# A helical minibinder against an HxlR family regulator

A tryptophan near the start of a helix marks this site on an HxlR family transcriptional regulator from Kibdelosporangium. The binder, 91 residues long, meets the site with two helices. All structures and effects described here come from a structural model and remain unverified by experiment.

The target's sequence: MLIADCPARLAFDIVSNTWNAVVIWALKDGPLRHSELRRRIGGISAKVLTETLRRLTDYGLVRPAYELTALGRTMLGPIEAMGKWAHEHGPDVSVVR

The starting binder: NKELKKYLIKEMKEIEKMRKKLEKQYKKDMKKLKKILKKAKKSGEISDKEADMILDAAWLNYMQQKMILVKFYIYLGMELMKLNDEDAANN

Computed backbone of the complex, before any changes:
């Protein structure tokens, strides 16, 4: 069986979408309306935010209007670790390819 | 400040461009690899299991590269949110 077919693949797909992690992080301190999320995140279009929230809701990570589910809150640790890694190793890693 | 936010947004857009380019190249590479592996399986040079292991290795290599980009995207997004939170607190 390919790794790409296993249940763990879904977890990688979720965290590897650029906006998924950012939106989850934005909700860490409690529920926010769509307009509040867009303002807090900055740099995201209304269309992209709506699409991202739809996906996260379909995954069971977010619920209207809009807050993290218990499952969604489990993603905060991994997301924080990834951000900390990038902060600590930014000077050591070329991001241009 | 307004200039720093613009810089962060620009950098996030550049990372998204790199992610899309990486994905496009990965799809091309996988198409070629699957063709090579099909021939090698037909000729008896490799087993089905060996071909699956090679495909898994290619996917993991792609994912490793992608996750580097995503980690930086997350960091920049966190920094941008900190600036937006500061502006809200000052008003």
């Amino acid at each position: 069986m390919l790794i790409a077919d296993c249940p763990a693949r879904l977890a990688f797909d979720i965290v590897s979408n650029t906006w998924n992690a950012v939106v989850i992080w934005a909700l860490k301190d409690g529920p926010l309306r769509h307009s509040e999320l867009r303002r807090r995140i900055g740099g995201i279009s209304a269309k992209v935010l709506t699409e991202t929230l739809r996906r996260l809701t379909d995954y069971g990570l977010v619920r209207p209007a809009y807050e993290l589910t218990a499952l969604g809150r489990t993603m905060l640790g991994p997301i924080e670790a990834m951000g900390k890694w990038a902060h600590e190793h930014g000077p050591d890693v070329s991001v241009v390819r | 400040n307004k200039e720093l936010k613009k810089y962060l947004i620009k950098e996030m857009k550049e990372i998204e461009k790199m992610r899309k380019k990486l994905e496009k190249q990965y799809k091309k590479d996988m198409k070629k690899l699957k063709k090579i592996l099909k021939k090698a399986k037909k000729s008896g040079e490799i087993s089905d299991k060996e071909a699956d292991m090679i495909l898994d290795a290619a996917w993991l290599n792609y994912m490793q590269q992608k996750m580097i980009l995503v980690k930086f995207y997350i960091y920049l997004g966190m920094e941008l949110m900190k600036l937006n939170d500061e502006d809200a607190a000052n008003n």

Each variant makes its swaps in the best design so far and is compared with it. Only improvements are carried forward.

## Around the target's T18 and R40

The first variant combines R19→Y and Y75→F. The binder's R19, on its first helix, grazes the target's T18; its Y75, on the second, lies against the target's G83, A86 and H87, hydrogen-bonding to the histidine. Predicted binding is improved, and both swaps are kept. The new tyrosine rests on the target's N17 and T18 and hydrogen-bonds to the S16 backbone, while F75 gives up the bond to H87. The tyrosine's closer fit may help, but neither swap is isolated.

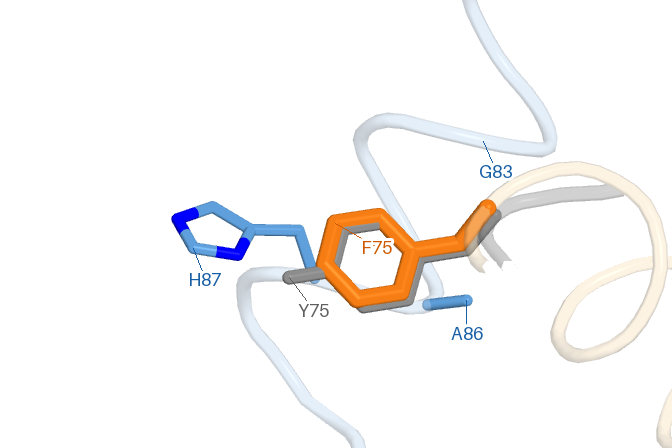
Y75→F beside the target's G83, A86 and H87, with the old side chain gray, the new one orange and target residues blue. The close-ups each come from a single predicted structure, whose polar contacts are dashed; the text follows the consensus of the predictions, so the two can differ.

Next come V70→P and Y73→F, mid-way along the second helix. The valine touches the target's S16 and N17, the tyrosine its T18, W19 and V22. The binder bearing both is predicted to underperform the best design so far. F73 keeps the tyrosine's partners, whereas P70 loses N17. Proline, which lacks the amide hydrogen a helix needs, is the likelier culprit.

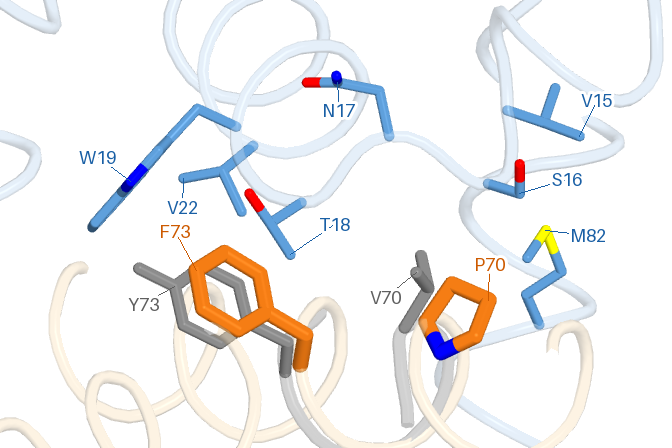
Y73→F and V70→P with the target's S16, N17, T18, W19 and V22.

N84→R replaces an asparagine that hydrogen-bonds to the backbone of the target's R39 and R40. The prediction: a worse binder. Arginine keeps the bond to R39 but loses that to R40, and its positive charge probably sits poorly beside those arginines.

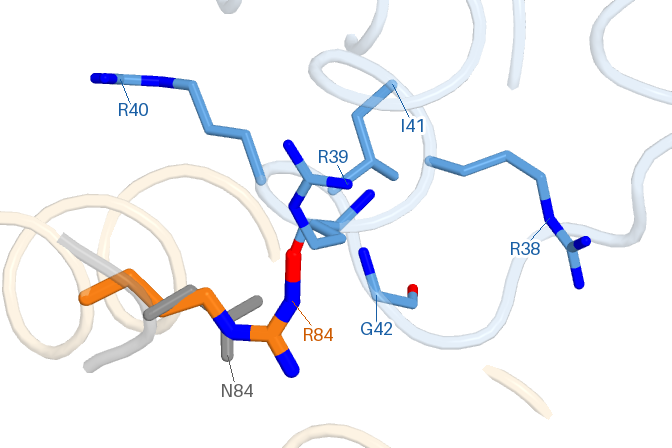
N84→R beside the target's R39, R40 and I41.

W59→T removes a ring lying against the target's I3, R9 and F12, while Y73→W enlarges the one at its T18, W19 and V22. Once both are made, the binder is expected to grip more tightly, and the pair is kept. T59 touches the target's I3 and A4, and the binder's M63 and K66 now reach the target's R9 and F12. W73 hydrogen-bonds to the T18 backbone but leaves V22. Less bulk at 59 may let the helix settle, though credit cannot be divided.

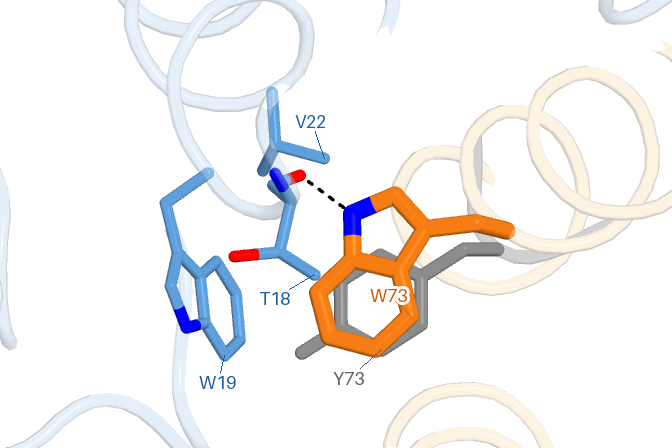
Y73→W against the target's T18, W19 and V22.

## The target's M82 face and W19 patch

K71→W replaces a lysine lying along the target's M82 and W85. This variant is thought to leave the binder far less able to bind. Tryptophan touches the same residues, but the binder's F72 loses the target's W85 and A86, and its F75 loses G83. The rigid ring plausibly displaces its neighbors.

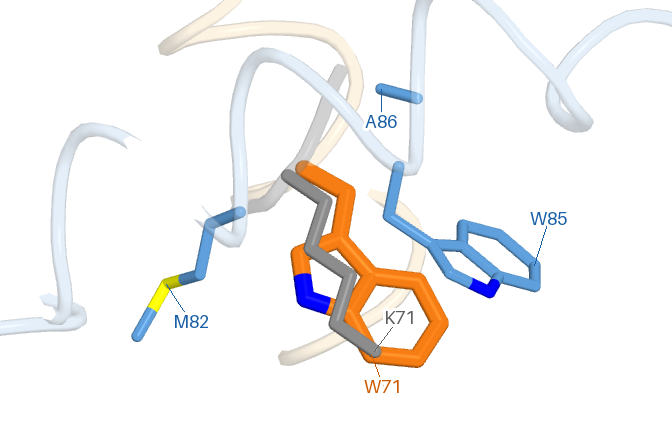
K71→W beside the target's M82, W85 and A86.

I9→L and M67→W alter residues touching the target's G43 and F12, respectively. Modelled binding is impaired. W67 spreads across the target's F12, V15 and M82, but L9 only skims G42 and G43, and the binder's L80 loses G42. Either a loosened hold on this loop or crowding by the tryptophan could be responsible.

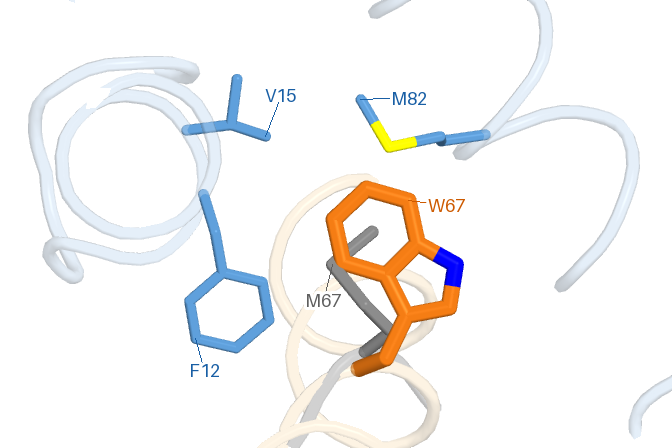
M67→W with the target's F12, V15 and M82.

E16→Q neutralizes a first-helix glutamate that brushes the target's T18. The resulting binder is predicted to perform like the best design so far. Glutamine stays at the margin of the target's T18 and W19, so the charge seems to matter little here.

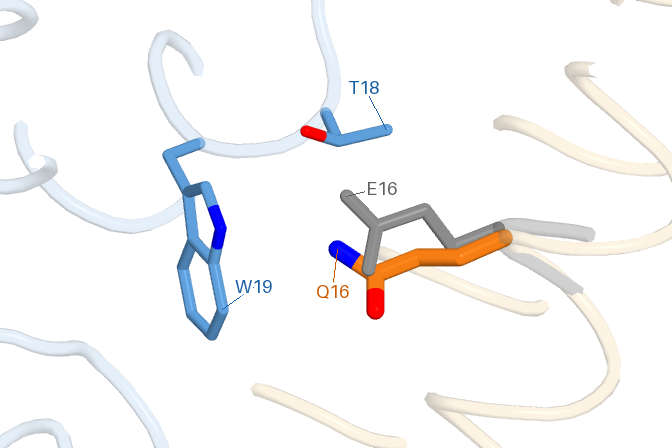
E16→Q near the target's T18 and W19.

W73→F shrinks the ring that touches the target's T18 and W19 and hydrogen-bonds to the T18 backbone. The computed result: a better binder, which is carried forward. Phenylalanine forfeits that bond but reaches the target's V22, while the binder's E16 and Y19 gain hydrogen bonds to the target's W19 and S16 backbone, respectively. The smaller ring apparently fits better and lets the first helix engage. This also strengthens the suspicion against the earlier proline.

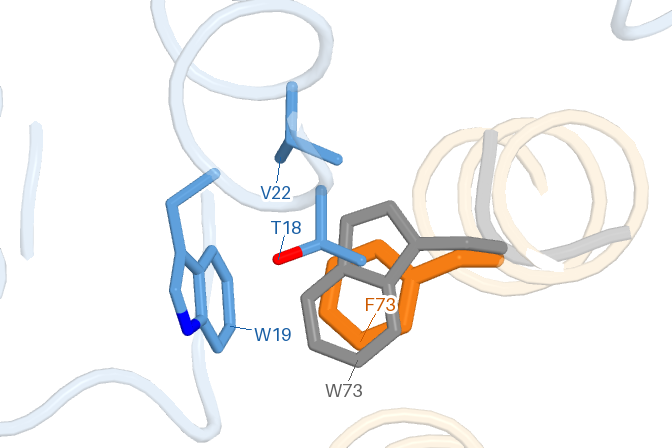
W73→F against the target's T18, W19 and V22.

## Along the binder's second helix

I74→G and F75→T trim side chains that cover the target's A21, I79 and M82, and its G83, A86 and H87, respectively. With both made, the binder is expected to hold on far more loosely. The replacements make only glancing contact, and the binder's F72 loses the target's W85, A86 and V93. Lost hydrophobic burial is the likely cause, perhaps compounded by glycine weakening the helix.

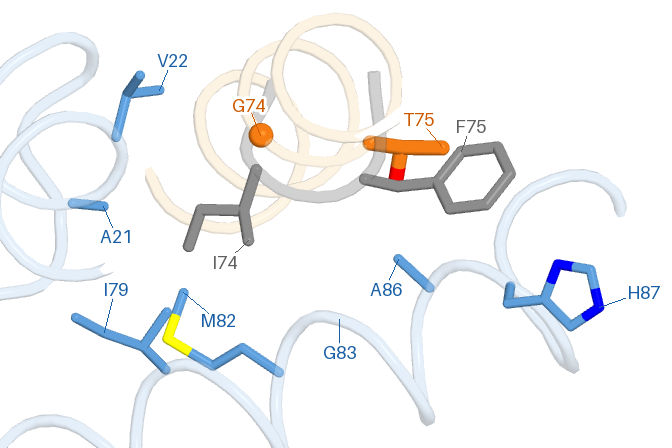
I74→G and F75→T with the target's A21, I79, M82, G83, A86 and H87.

The next variant pairs D56→Y with F72→L. The aspartate touches the target's L2 and I3 and hydrogen-bonds to the I3 backbone; the phenylalanine rests on its W85, A86, G90 and V93. The pair is thought to leave the binder less able to bind. Y56 loses the bond and L2, and L72 scarcely reaches the patch the ring covered. Either loss could explain the decline.

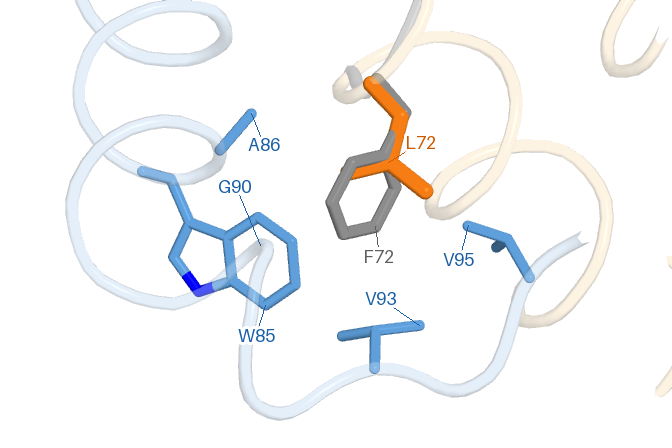
F72→L near the target's W85, A86, G90 and V93.

Y19→K replaces the tyrosine on the target's S16, N17 and T18, while Y62→F alters a ring at the fringe of its R9. Predicted binding is preserved, and neither swap is adopted. K19 touches only T18 and F62 stays peripheral, suggesting that the binder can spare its hydrogen bond from Y19.

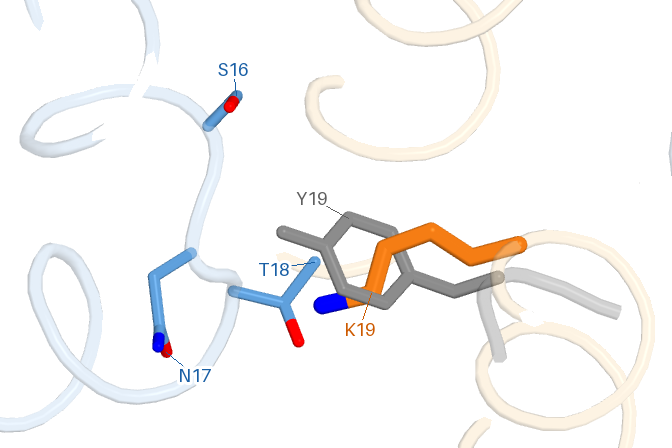
Y19→K beside the target's S16, N17 and T18.

M67→Y replaces a methionine now spanning the target's F12 and M82. In the model, this binder performs like the best design so far. Tyrosine spans the same residues, so the position seems to accept a ring of this size without profiting from it.

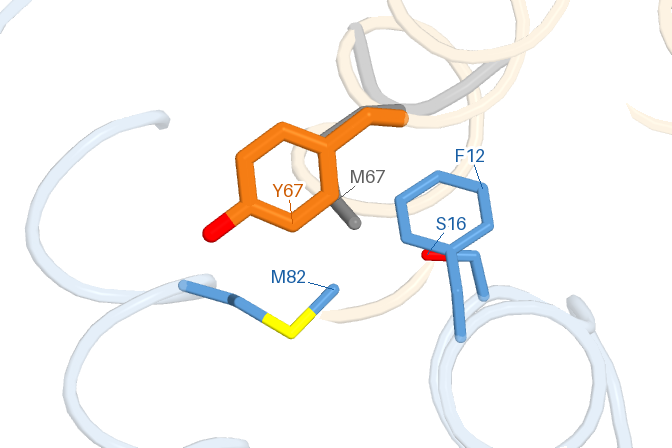
M67→Y with the target's F12, S16 and M82.

## From the target's S16 loop to its N-terminus

Y19→D and V70→K place charges where the tyrosine and valine both touch the target's S16 and N17. The prediction: a worse binder. D19 retains only a faint contact with the target's T18, while K70 hydrogen-bonds to T18 but leaves N17. The cost of stripping water from charged groups may outweigh the new bond, though neither swap is tested alone.

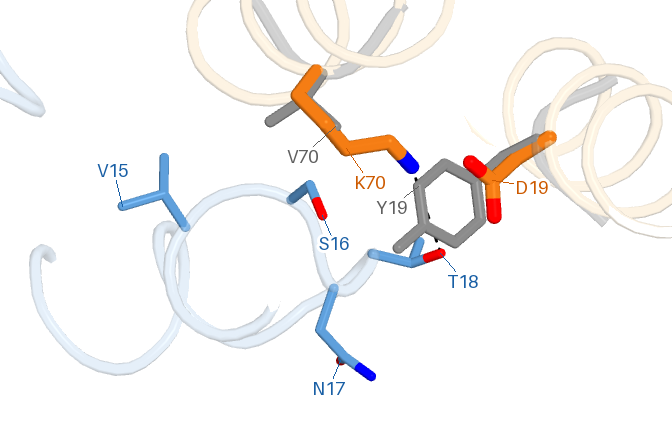
V70→K and Y19→D around the target's V15, S16, N17 and T18.

K71→M and F73→M replace the lysine on the target's M82 and W85 and the ring on its T18, W19 and V22. Once both are made, the modelled grip is far looser. M71 keeps its partners, but M73 loses V22, and the binder's F72 again slips off the target's W85 and A86. That slip accompanies both replacements of K71, hinting that lysine helps seat its neighbor, although the missing ring may also matter.

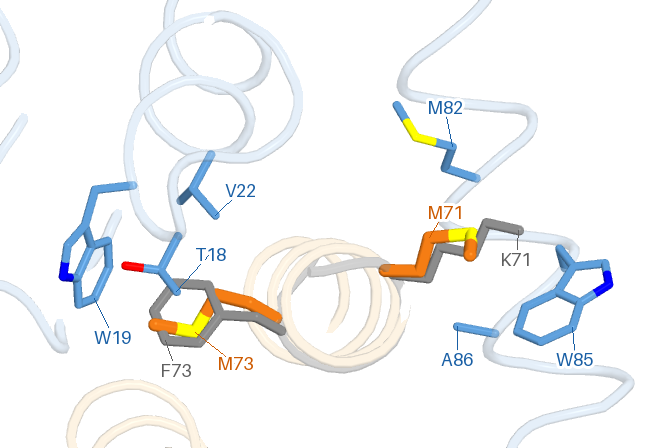
K71→M and F73→M with the target's T18, W19, V22, M82 and W85.

F75→R replaces the ring against the target's G83, A86 and H87. This variant is thought to leave the binder about as able to bind. Arginine covers the same residues and hydrogen-bonds to H87, so reach appears to count for more than aromaticity.

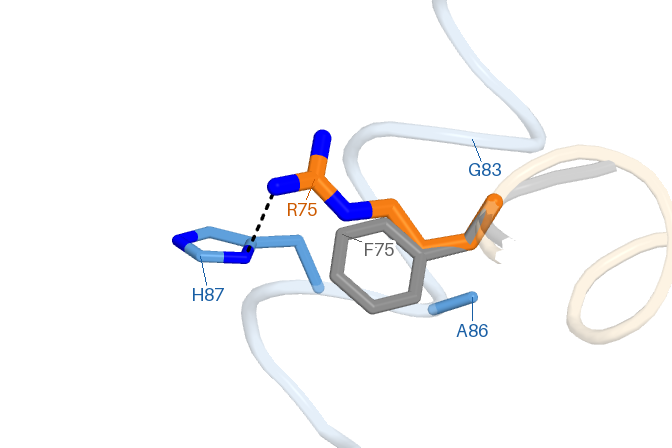
F75→R against the target's G83, A86 and H87.

F73→R and I74→Y change adjacent residues, one on the target's T18, W19 and V22, the other on its A21, I79 and M82. Predicted binding is severely impaired. The model cannot place this binder reliably, so there are no contacts to interpret. A buried charge or an oversized ring could each disrupt this hydrophobic center.

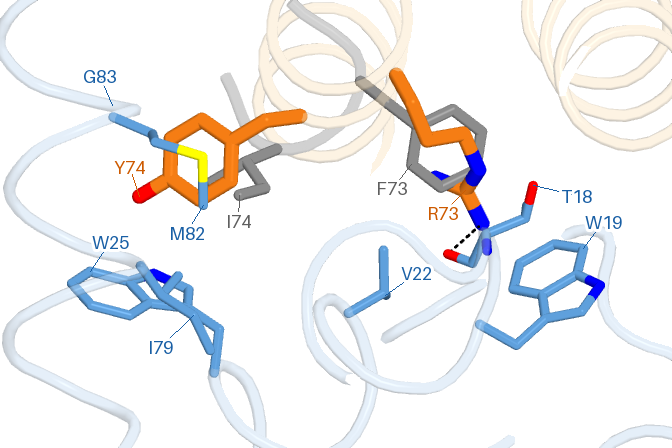
I74→Y and F73→R with the target's W19, V22, W25, I79 and M82.

L55→I reshapes a side chain touching the target's L2. The binder bearing it is predicted to match the best design so far, which stays unchanged. Isoleucine also touches L2, suggesting that either branched shape serves.

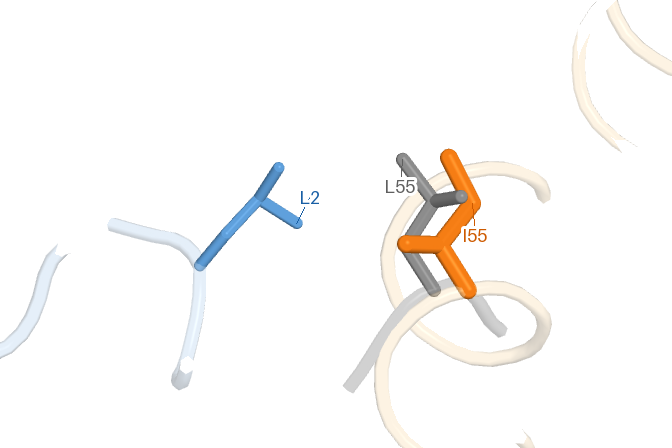
L55→I beside the target's L2.

## What the target wants

The best design overall carries R19→Y, W59→T, Y73→F and Y75→F. It is predicted to bind far better than the start, with a confidently modelled interface.

Its sequence: NKELKKYLIKEMKEIEKMYKKLEKQYKKDMKKLKKILKKAKKSGEISDKEADMILDAATLNYMQQKMILVKFFIFLGMELMKLNDEDAANN

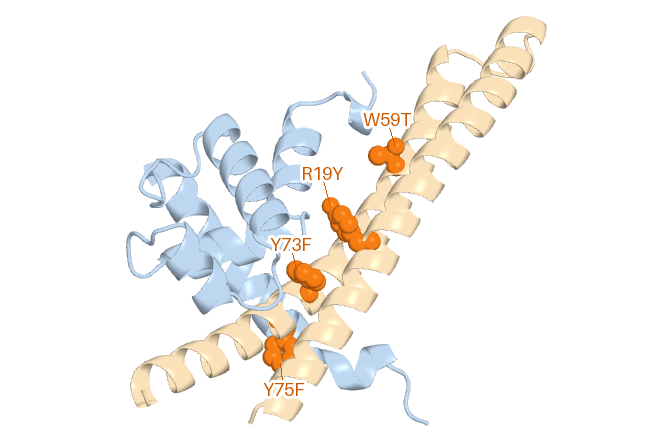
The final complex, with the target pale blue, the binder pale orange and side chains that differ from the start as orange spheres.

The predictions favor a hydrophobic center on the binder's second helix: F73 on the target's T18, W19 and V22, I74 on its A21, I79 and M82, and F72 on its W85 and A86. Position 73 prefers phenylalanine to tryptophan, 71 favors lysine, and 75 appears to need a far-reaching side chain, whether phenylalanine or arginine.

Around this center, the models favor threonine at 59, valine at 70 and short polar residues, D56 and N84, that bond to the target's backbone. The binder's positions 16, 55 and 67 tolerate some change, and 19 appears to accept tyrosine or lysine. The predictions argue against tryptophan at 71 and arginine at 84 and, less certainly because those swaps come in pairs, against proline or charge at 70 and against shrinking or charging positions 72 to 74.